# Shaping a minibinder against an S24 family peptidase

Our target was an S24 family peptidase from Pseudomonadota, possibly a single domain of a larger protein. Its binding site was built largely from beta strands, with flanking loops and a mix of hydrophobic and charged side chains.

The target sequence: MASNSGKGGADYDGGRTTGFASPAGDAIEGPIDLGEVLDLRRPHRYPVRVLGDALRERGIHPGDILIADAAAPPADGRVCIAMVHGDVWVCQIAYKRGQWWLRPASGAREPLPVVAEDDIEVWAVVAALVRTEV

We began with this 64-residue minibinder: QFFFESEEANRRFARRLDEGFREIRRRYGLGPLGPLPAEALAAFRRERFPEPFILEIDQDRPLR

Backbone model:
């Protein structure tokens, strides 16, 4: 039958829909290799620490660490780290009618079209969130 | 855990990432949204960021 990891249970295995075939690996006795647990040893993954409270509506709190993956394909609905007019932003990616947009994750800011001639580039897609203080 | 020791150091890392990513995109003919090739990212990381680092973002106070 589906293992403890294949069902949204706690054995184990973290978030899912994907048939979570893995056990929960945290709290393993002995040294914890944070880079391996969070896959930060991959050269395309970068930790990004969030300061301030602007992202709270997205469930992202001050002190959170976002694991950004520069080799992950962008997709509608994903959260990304982007360079926007010289600043680094957390944005949600949207695709509508053949046009990609970045929606800043805070405030009443307008979505920005991603066009080659603008100074807007997606650096990485957020793959995970780590919260060390709850 | 590695913290940037100053706001200036954080901006310097962000610029280095920006320059590297743009160079990779240019070299591979990629647009502003496409994923970056993992092999290019590995070489870039090995050459430019051999030490662990954490980039910090405050969306109420952009890095600039």
């Amino acid at each position: 039958m589906a293992s403890n990891s294949g069902k949204g249970g706690a054995d184990y295995d973290g978030g899912r829909t994907t048939g979570f075939a893995s056990p929960a690996g945290d709290a393993i006795e002995g040294p914890i290799d944070l880079g391996e647990v969070l896959d930060l040893r991959r050269p395309h993954r970068y930790p990004v620490r969030v300061l301030g409270d602007a992202l709270r509506e997205r469930g992202i709190h001050p002190g959170d660490i976002l694991i950004a993956d520069a080799a992950a394909p962008p997709a509608d609905g994903r959260v990304c780290i982007a360079m926007v007019h010289g600043d680094v932003w957390v944005c949600q990616i949207a695709y509508k009618r053949g046009q990609w947009w970045l929606r800043p994750a805070s405030g009443a800011r307008e979505p920005l079209p991603v066009v080659a001639e603008d100074d807007i580039e997606v650096w990485a897609v957020v793959a995970a969130l780590v919260r060390t203080e709850v | 855990q590695f913290f940037f020791e100053s706001e200036e150091a954080n901006r310097r890392f962000a610029r280095r990432l920006d320059e590297g990513f743009r160079e990779i995109r240019r070299r591979y003919g990629l647009g502003p949204l496409g994923p970056l090739p993992a092999e290019a990212l590995a070489a870039f990381r090995r050459e430019r960021f051999p030490e662990p680092f954490i980039l910090e973002i405050d969306q109420d106070r952009p890095l600039r």

Everything you will hear about structure and binding was computed from models of the complex, not measured. In the starting model, the binder's first helix lay against target Y46, M83, E121 and W123. A loop and a second helix followed, and then a strand that paired with the backbone of target P47, R49 and L51. Each round started from the best design so far.

## Round 1: L to V at position 36

Let's begin in the loop between the binder's helices, where L36 made a backbone hydrogen bond with target A70. Valine here was expected to reduce affinity sharply, and we kept leucine. The variant could not be placed reliably on the target. Valine branches right next to the backbone, so it may have disfavored the loop shape that this bond required.

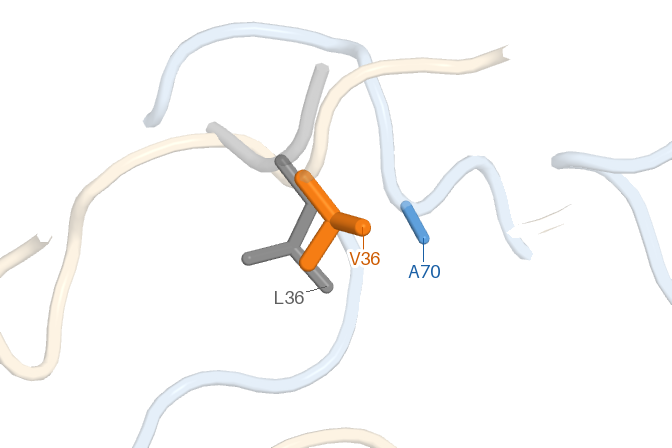
L to V at position 36 near target A70, with the old side chain gray, the new one orange and the target's residues blue, as in all the close-ups. These views use one predicted model apiece and draw its polar contacts as dashes; the text counts only contacts that most of the models share.

## Round 2: R to L at position 45

In the second helix, binder R45 rested on target P43 and hydrogen-bonded to the backbone of target P43 and R45. The substitution was expected to reduce affinity greatly and was dropped. Leucine only grazed P43, probably lacking the reach to cover this patch. Farther away, binder E56 lost its salt bridge to target R49.

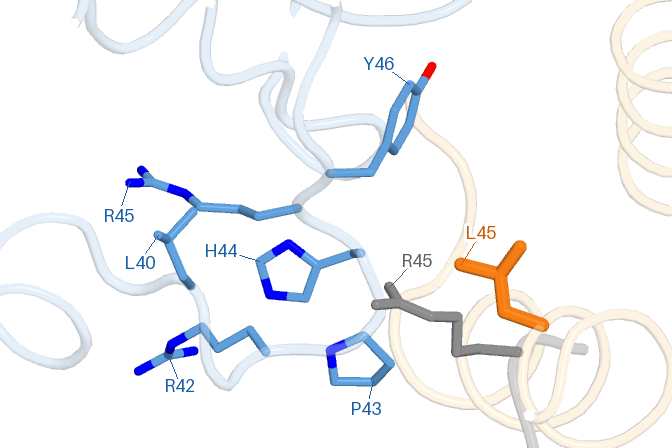
R to L at position 45, with target P43, H44, R45 and Y46.

## Round 3: L to I at position 33

Back in the loop, binder L33 nestled among target P74, W100, V114 and V122. Isoleucine was expected to enhance affinity, and we carried it forward. It touched the same hydrophobic residues, so the contacts alone did not explain the gain.

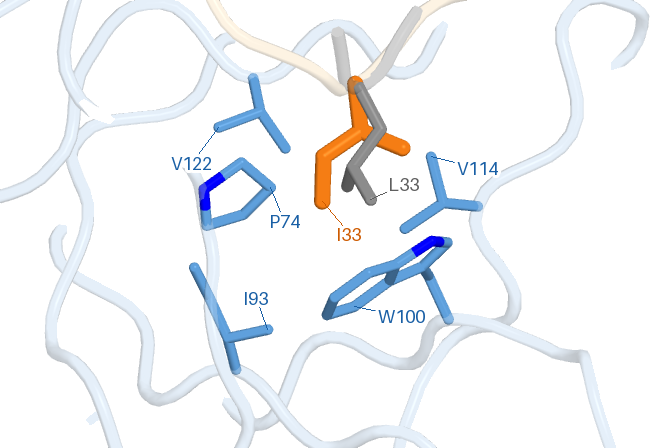
L to I at position 33, among target P74, W100, V114 and V122.

## Round 4: Q to E at position 59

Just past the binder's strand, Q59 leaned on target L55 and W89. Predicted affinity hardly moved with glutamate, so glutamine stayed. E59 kept the W89 contact and hydrogen-bonded to the backbone of target V90, while binder I57 traded target I81 and V90 for V50. These shifts may have roughly cancelled.

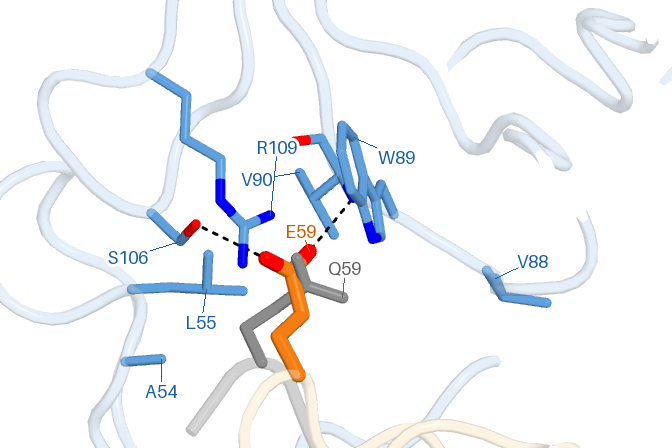
Q to E at position 59, near target L55, W89 and V90.

## Round 5: F to D at position 21

Now to the first helix, where binder F21 lay against the rings of target Y46 and W123. Aspartate was expected to reduce affinity, and we set it aside. It still touched W123, but it lost Y46 and brought a negative charge close to target E121. Lost aromatic packing and charge repulsion were both plausible causes.

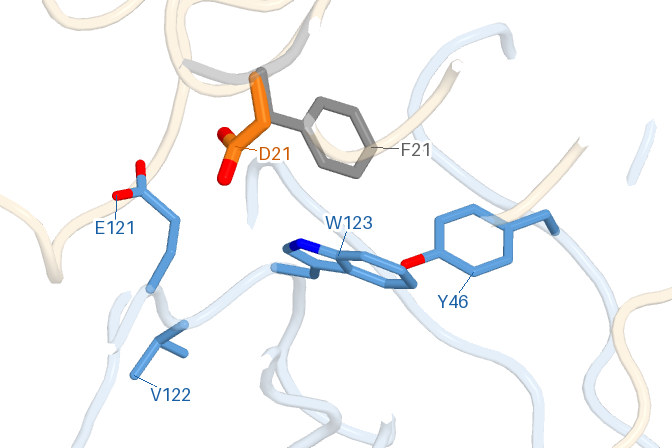
F to D at position 21, with target Y46, E121 and W123.

## Round 6: R to A at position 16, I to L at position 33, A to E at position 43

Binder R16 and A43, one in each helix, had no lasting contact with the target, while I33 sat among target P74, W100, V114 and V122. Together, the substitutions were expected to leave affinity about the same, and none was kept. A16 and E43 made no stable contacts, and the restored leucine met the same partners as isoleucine. Either isoleucine's advantage was modest, or the other substitutions offset its loss.

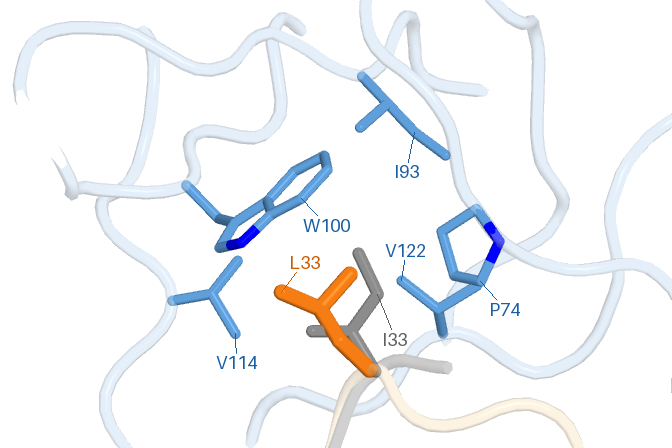
I to L at position 33, among target P74, W100, V114 and V122.

## Round 7: F to Y at position 13

Binder F13, in the first helix, had no consistent partner on the target. Adding a hydroxyl to its ring was expected to enhance affinity, and Y13 joined the best design so far. Tyrosine had no such partner either, so the contacts offered no explanation.

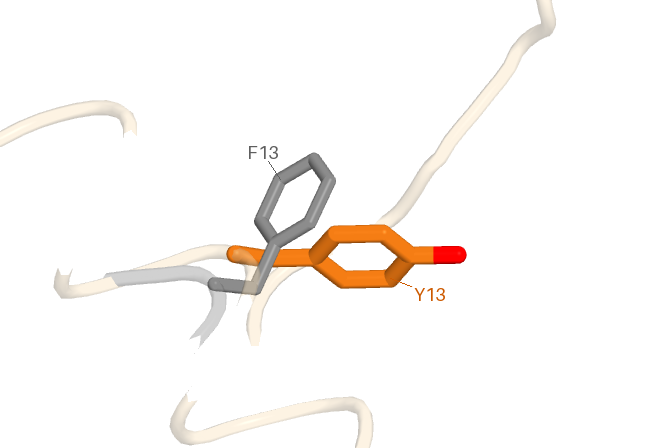
F to Y at position 13, with no target residue close enough to draw.

## Round 8: Q to S at position 1

At the binder's amino terminus, Q1 did not engage the target. Serine made no appreciable difference to expected affinity and was not adopted. It too stayed out of the interface, which probably explained the indifference.

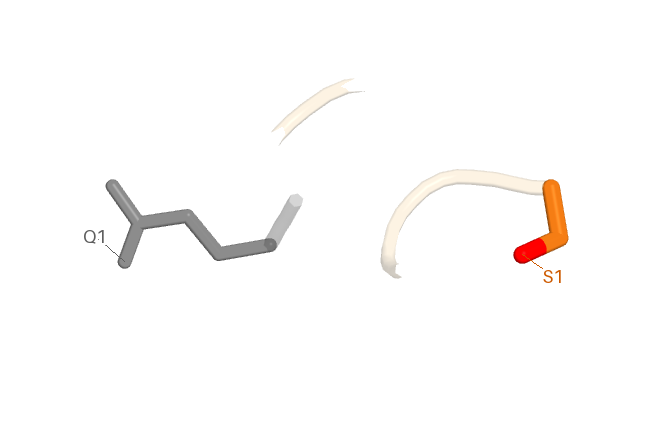
Q to S at position 1, with the old binder laid onto the new pose and no target residue close enough to draw.

## Round 9: L to K at position 36, A to I at position 38, R to F at position 45

Recall that binder L36 bonded through its backbone to target A70. In the second helix, A38 just brushed target H44, while R45 touched target P43 and Y46 and hydrogen-bonded to the backbone there. This combination was expected to enhance affinity, and all three substitutions were carried forward.

K36 kept the A70 bond and added hydrogen bonds to the backbone of target V122 and W123, a job suited to lysine's long arm and terminal amine. I38 settled against target H44 and A71, and F45 against H44 and Y46. Binder R22 lost its salt bridge to target E121. The added bonds and hydrophobic coverage probably outweighed the losses, but we could not credit any single substitution.

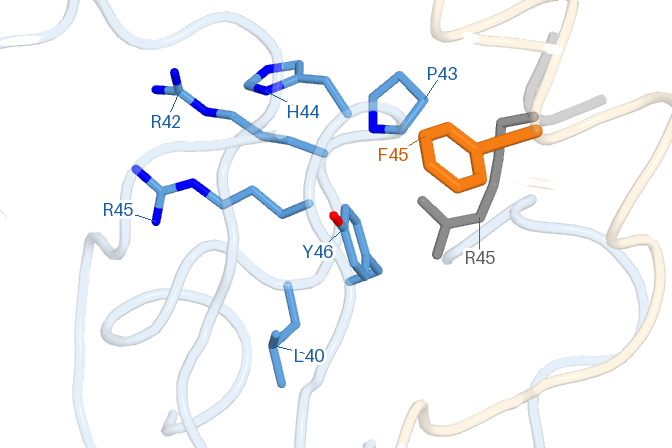
R to F at position 45, with target P43, H44 and Y46.

## Round 10: P to I at position 52

Binder P52, in the loop leading to the strand, held no steady contact with the target. With isoleucine, the design was expected to lose a great deal of affinity, so proline remained. I52 made no lasting contact either, and binder F45 slipped off target H44. The contacts hardly accounted for so large an effect, but proline's rigid ring may have helped position the strand.

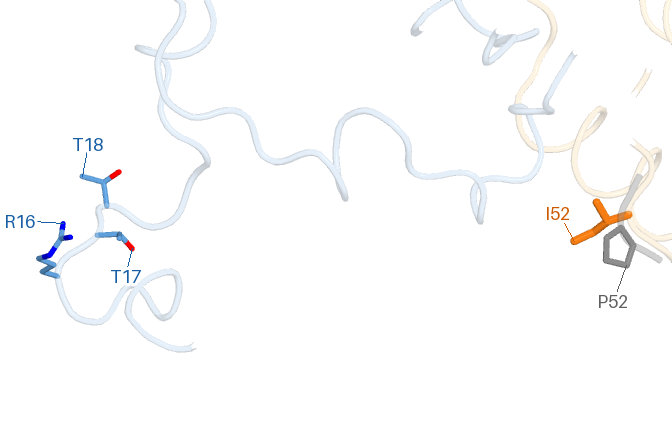
P to I at position 52, near target R16, T17 and T18.

## Round 11: A to P at position 43

Binder A43 sat in the second helix, clear of the target. Expected affinity was essentially unchanged by proline, and we stayed with alanine. The new residue was also clear of the target. Proline often disturbs helices, but the model seemed to tolerate it here.

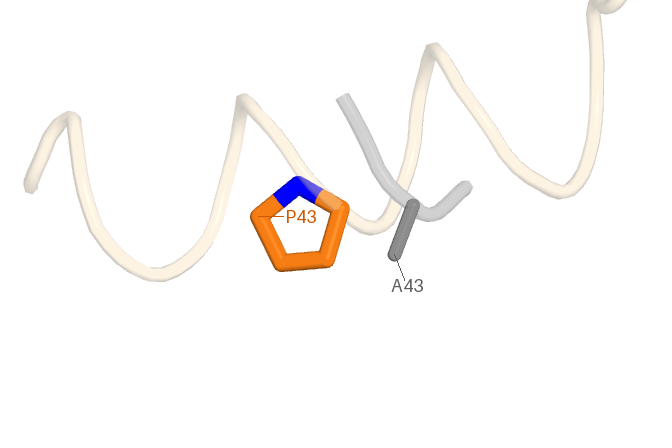
A to P at position 43, with no target residue close enough to draw.

## Round 12: D to N at position 18, F to Y at position 21, F to Q at position 45

Binder D18 touched target M83 and W123, near the like charge of E121. Binder F21 contacted target Y46, A70 and W123, and F45 covered target H44 and Y46. The set was expected to reduce affinity and was discarded.

N18 kept its packing without the charge conflict. However, Y21 lost Y46, and Q45 touched only target P43. Binder F53 also left Y46, and binder L55 lost its backbone bond to target P47. Uncovering Y46 was a likely cause, though the substitutions' effects could not be separated.

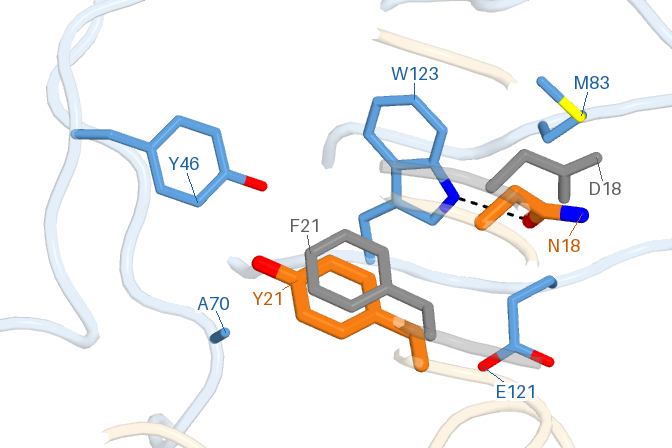
F to Y at position 21 and D to N at position 18, with target Y46, A70, M83, E121 and W123.

## Round 13: F to P at position 2

Binder F2, in the opening loop, had no regular contact with the target. Swapping in proline was expected to be neutral for affinity, and we kept phenylalanine. Proline found no partner either, suggesting that this end contributed little to the interface.

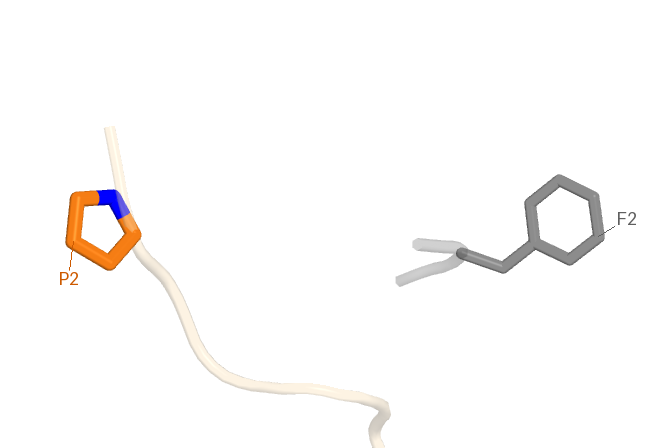
F to P at position 2, with the old binder laid onto the new pose and no target residue close enough to draw.

## Round 14: E to P at position 56

On the binder's strand, E56 lay against target R49 and L51 and formed a salt bridge with R49. Proline was expected to reduce affinity, so we did not keep it. It touched only L51. Losing the charge pair probably mattered, and proline's constrained backbone is also a poor fit for most strands.

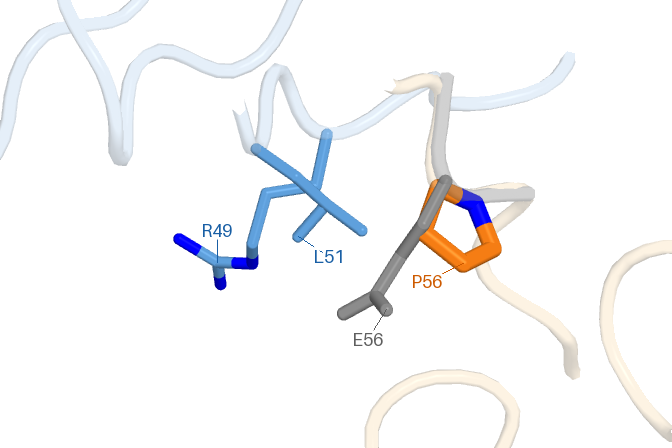
E to P at position 56, beside target R49 and L51.

## Round 15: F to R at position 21, I to W at position 33, I to A at position 38

Here binder F21 met target Y46, A70 and W123, I33 met target P74, W100 and V122, and I38 met target H44 and A71. Changing them together was expected to reduce affinity drastically, and the variant was dropped. No trustworthy bound arrangement emerged. Arginine may have suited the aromatic patch poorly, tryptophan may have crowded its site, and alanine offered less surface, but we could not tell which mattered.

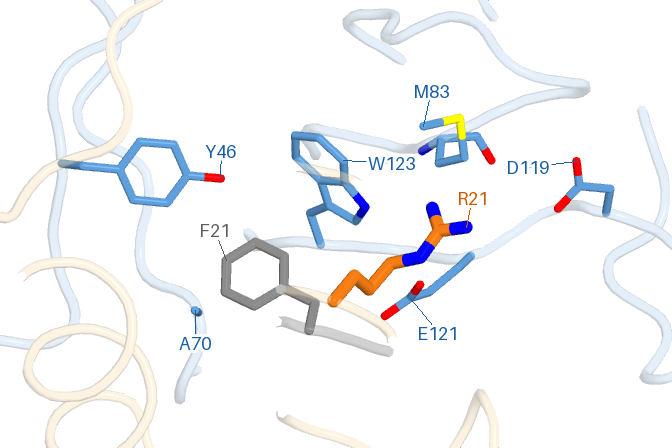
F to R at position 21, with the variant laid onto the earlier design's pose near target Y46, A70 and W123.

## Round 16: E to D at position 56

We returned to binder E56, with its salt bridge to target R49 and its contact with L51. The shorter acid was expected to give much the same affinity, and glutamate stayed. D56 preserved both interactions, suggesting that charge mattered more here than length.

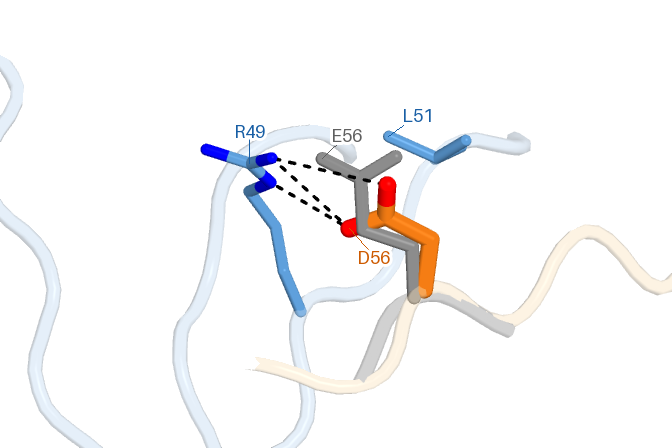
E to D at position 56, beside target R49 and L51.

## Round 17: L to E at position 41

From the second helix, binder L41 pressed against target H44, A70 and A71. A steep fall in affinity was expected with glutamate, and we retained leucine. The modelled complex became too uncertain to read. Burying a charge against those alanines would probably have been costly.

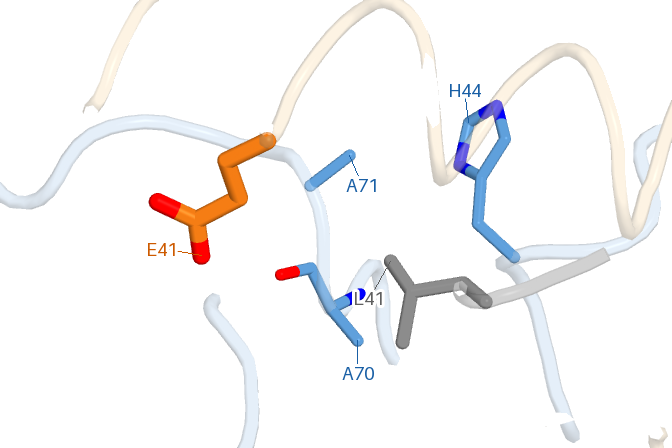
L to E at position 41, with the variant laid onto the earlier design's pose near target H44, A70 and A71.

## Round 18: A to G at position 42

Next door, binder A42 rested against target P43. Removing its methyl group left expected affinity roughly where it was, so alanine stayed. Glycine only skimmed P43, and binder F45 lost target H44. Those contacts apparently counted for little in this setting.

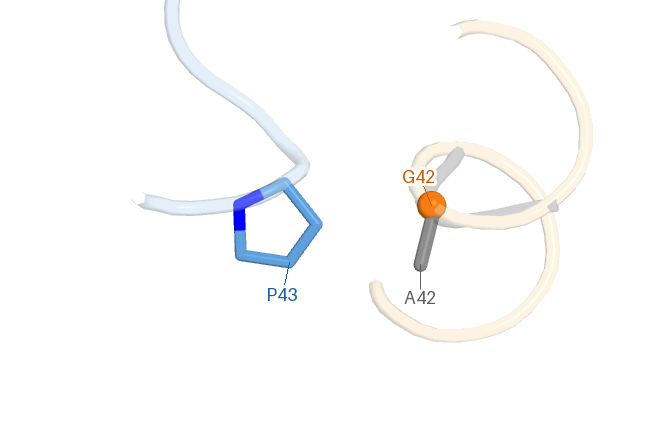
A to G at position 42, beside target P43.

## What this target wants from a binder

The best design overall came from round 9: QFFFESEEANRRYARRLDEGFREIRRRYGLGPIGPKPIEALAAFFRERFPEPFILEIDQDRPLR

It carried F to Y at position 13, L to I at position 33, L to K at position 36, A to I at position 38 and R to F at position 45. Its interface was modelled with confidence, and it was expected to enhance affinity greatly over the starting design.

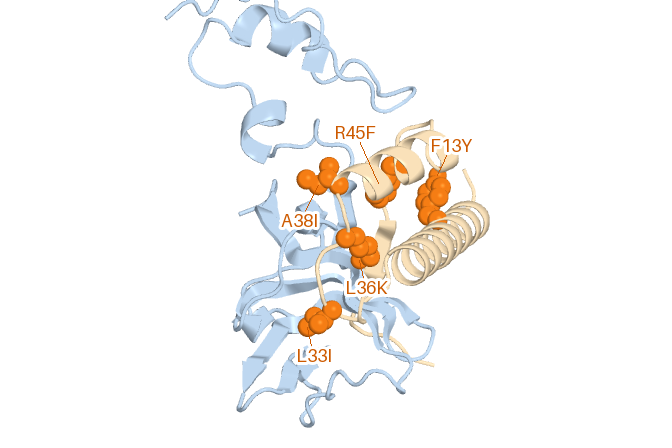
The whole final complex, with the target pale blue, the binder pale orange and the side chains that differ from the start as orange spheres.

So what should you take home? The predictions favored hydrophobic coverage of the target's Y46 and W123, with phenylalanine at binder position 21, and of its H44, A70 and A71, with leucine at 41. Binder position 33 suited isoleucine, perhaps only modestly over leucine, against target P74, W100 and V122. As a group, lysine at 36, isoleucine at 38 and phenylalanine at 45 were favored, supplying hydrogen bonds to the target's backbone and broader packing around its H44.

The models also kept the binder's strand paired with the target through L55 and I57, and favored an acid of either length at 56, opposite target R49. Away from steady contacts, they preferred proline at 52 and tyrosine at 13, while tolerating the changes tried at 1, 2 and 43. They argued against acids at the hydrophobic positions 21 and 41, valine at 36, leucine at 45 and proline at 56.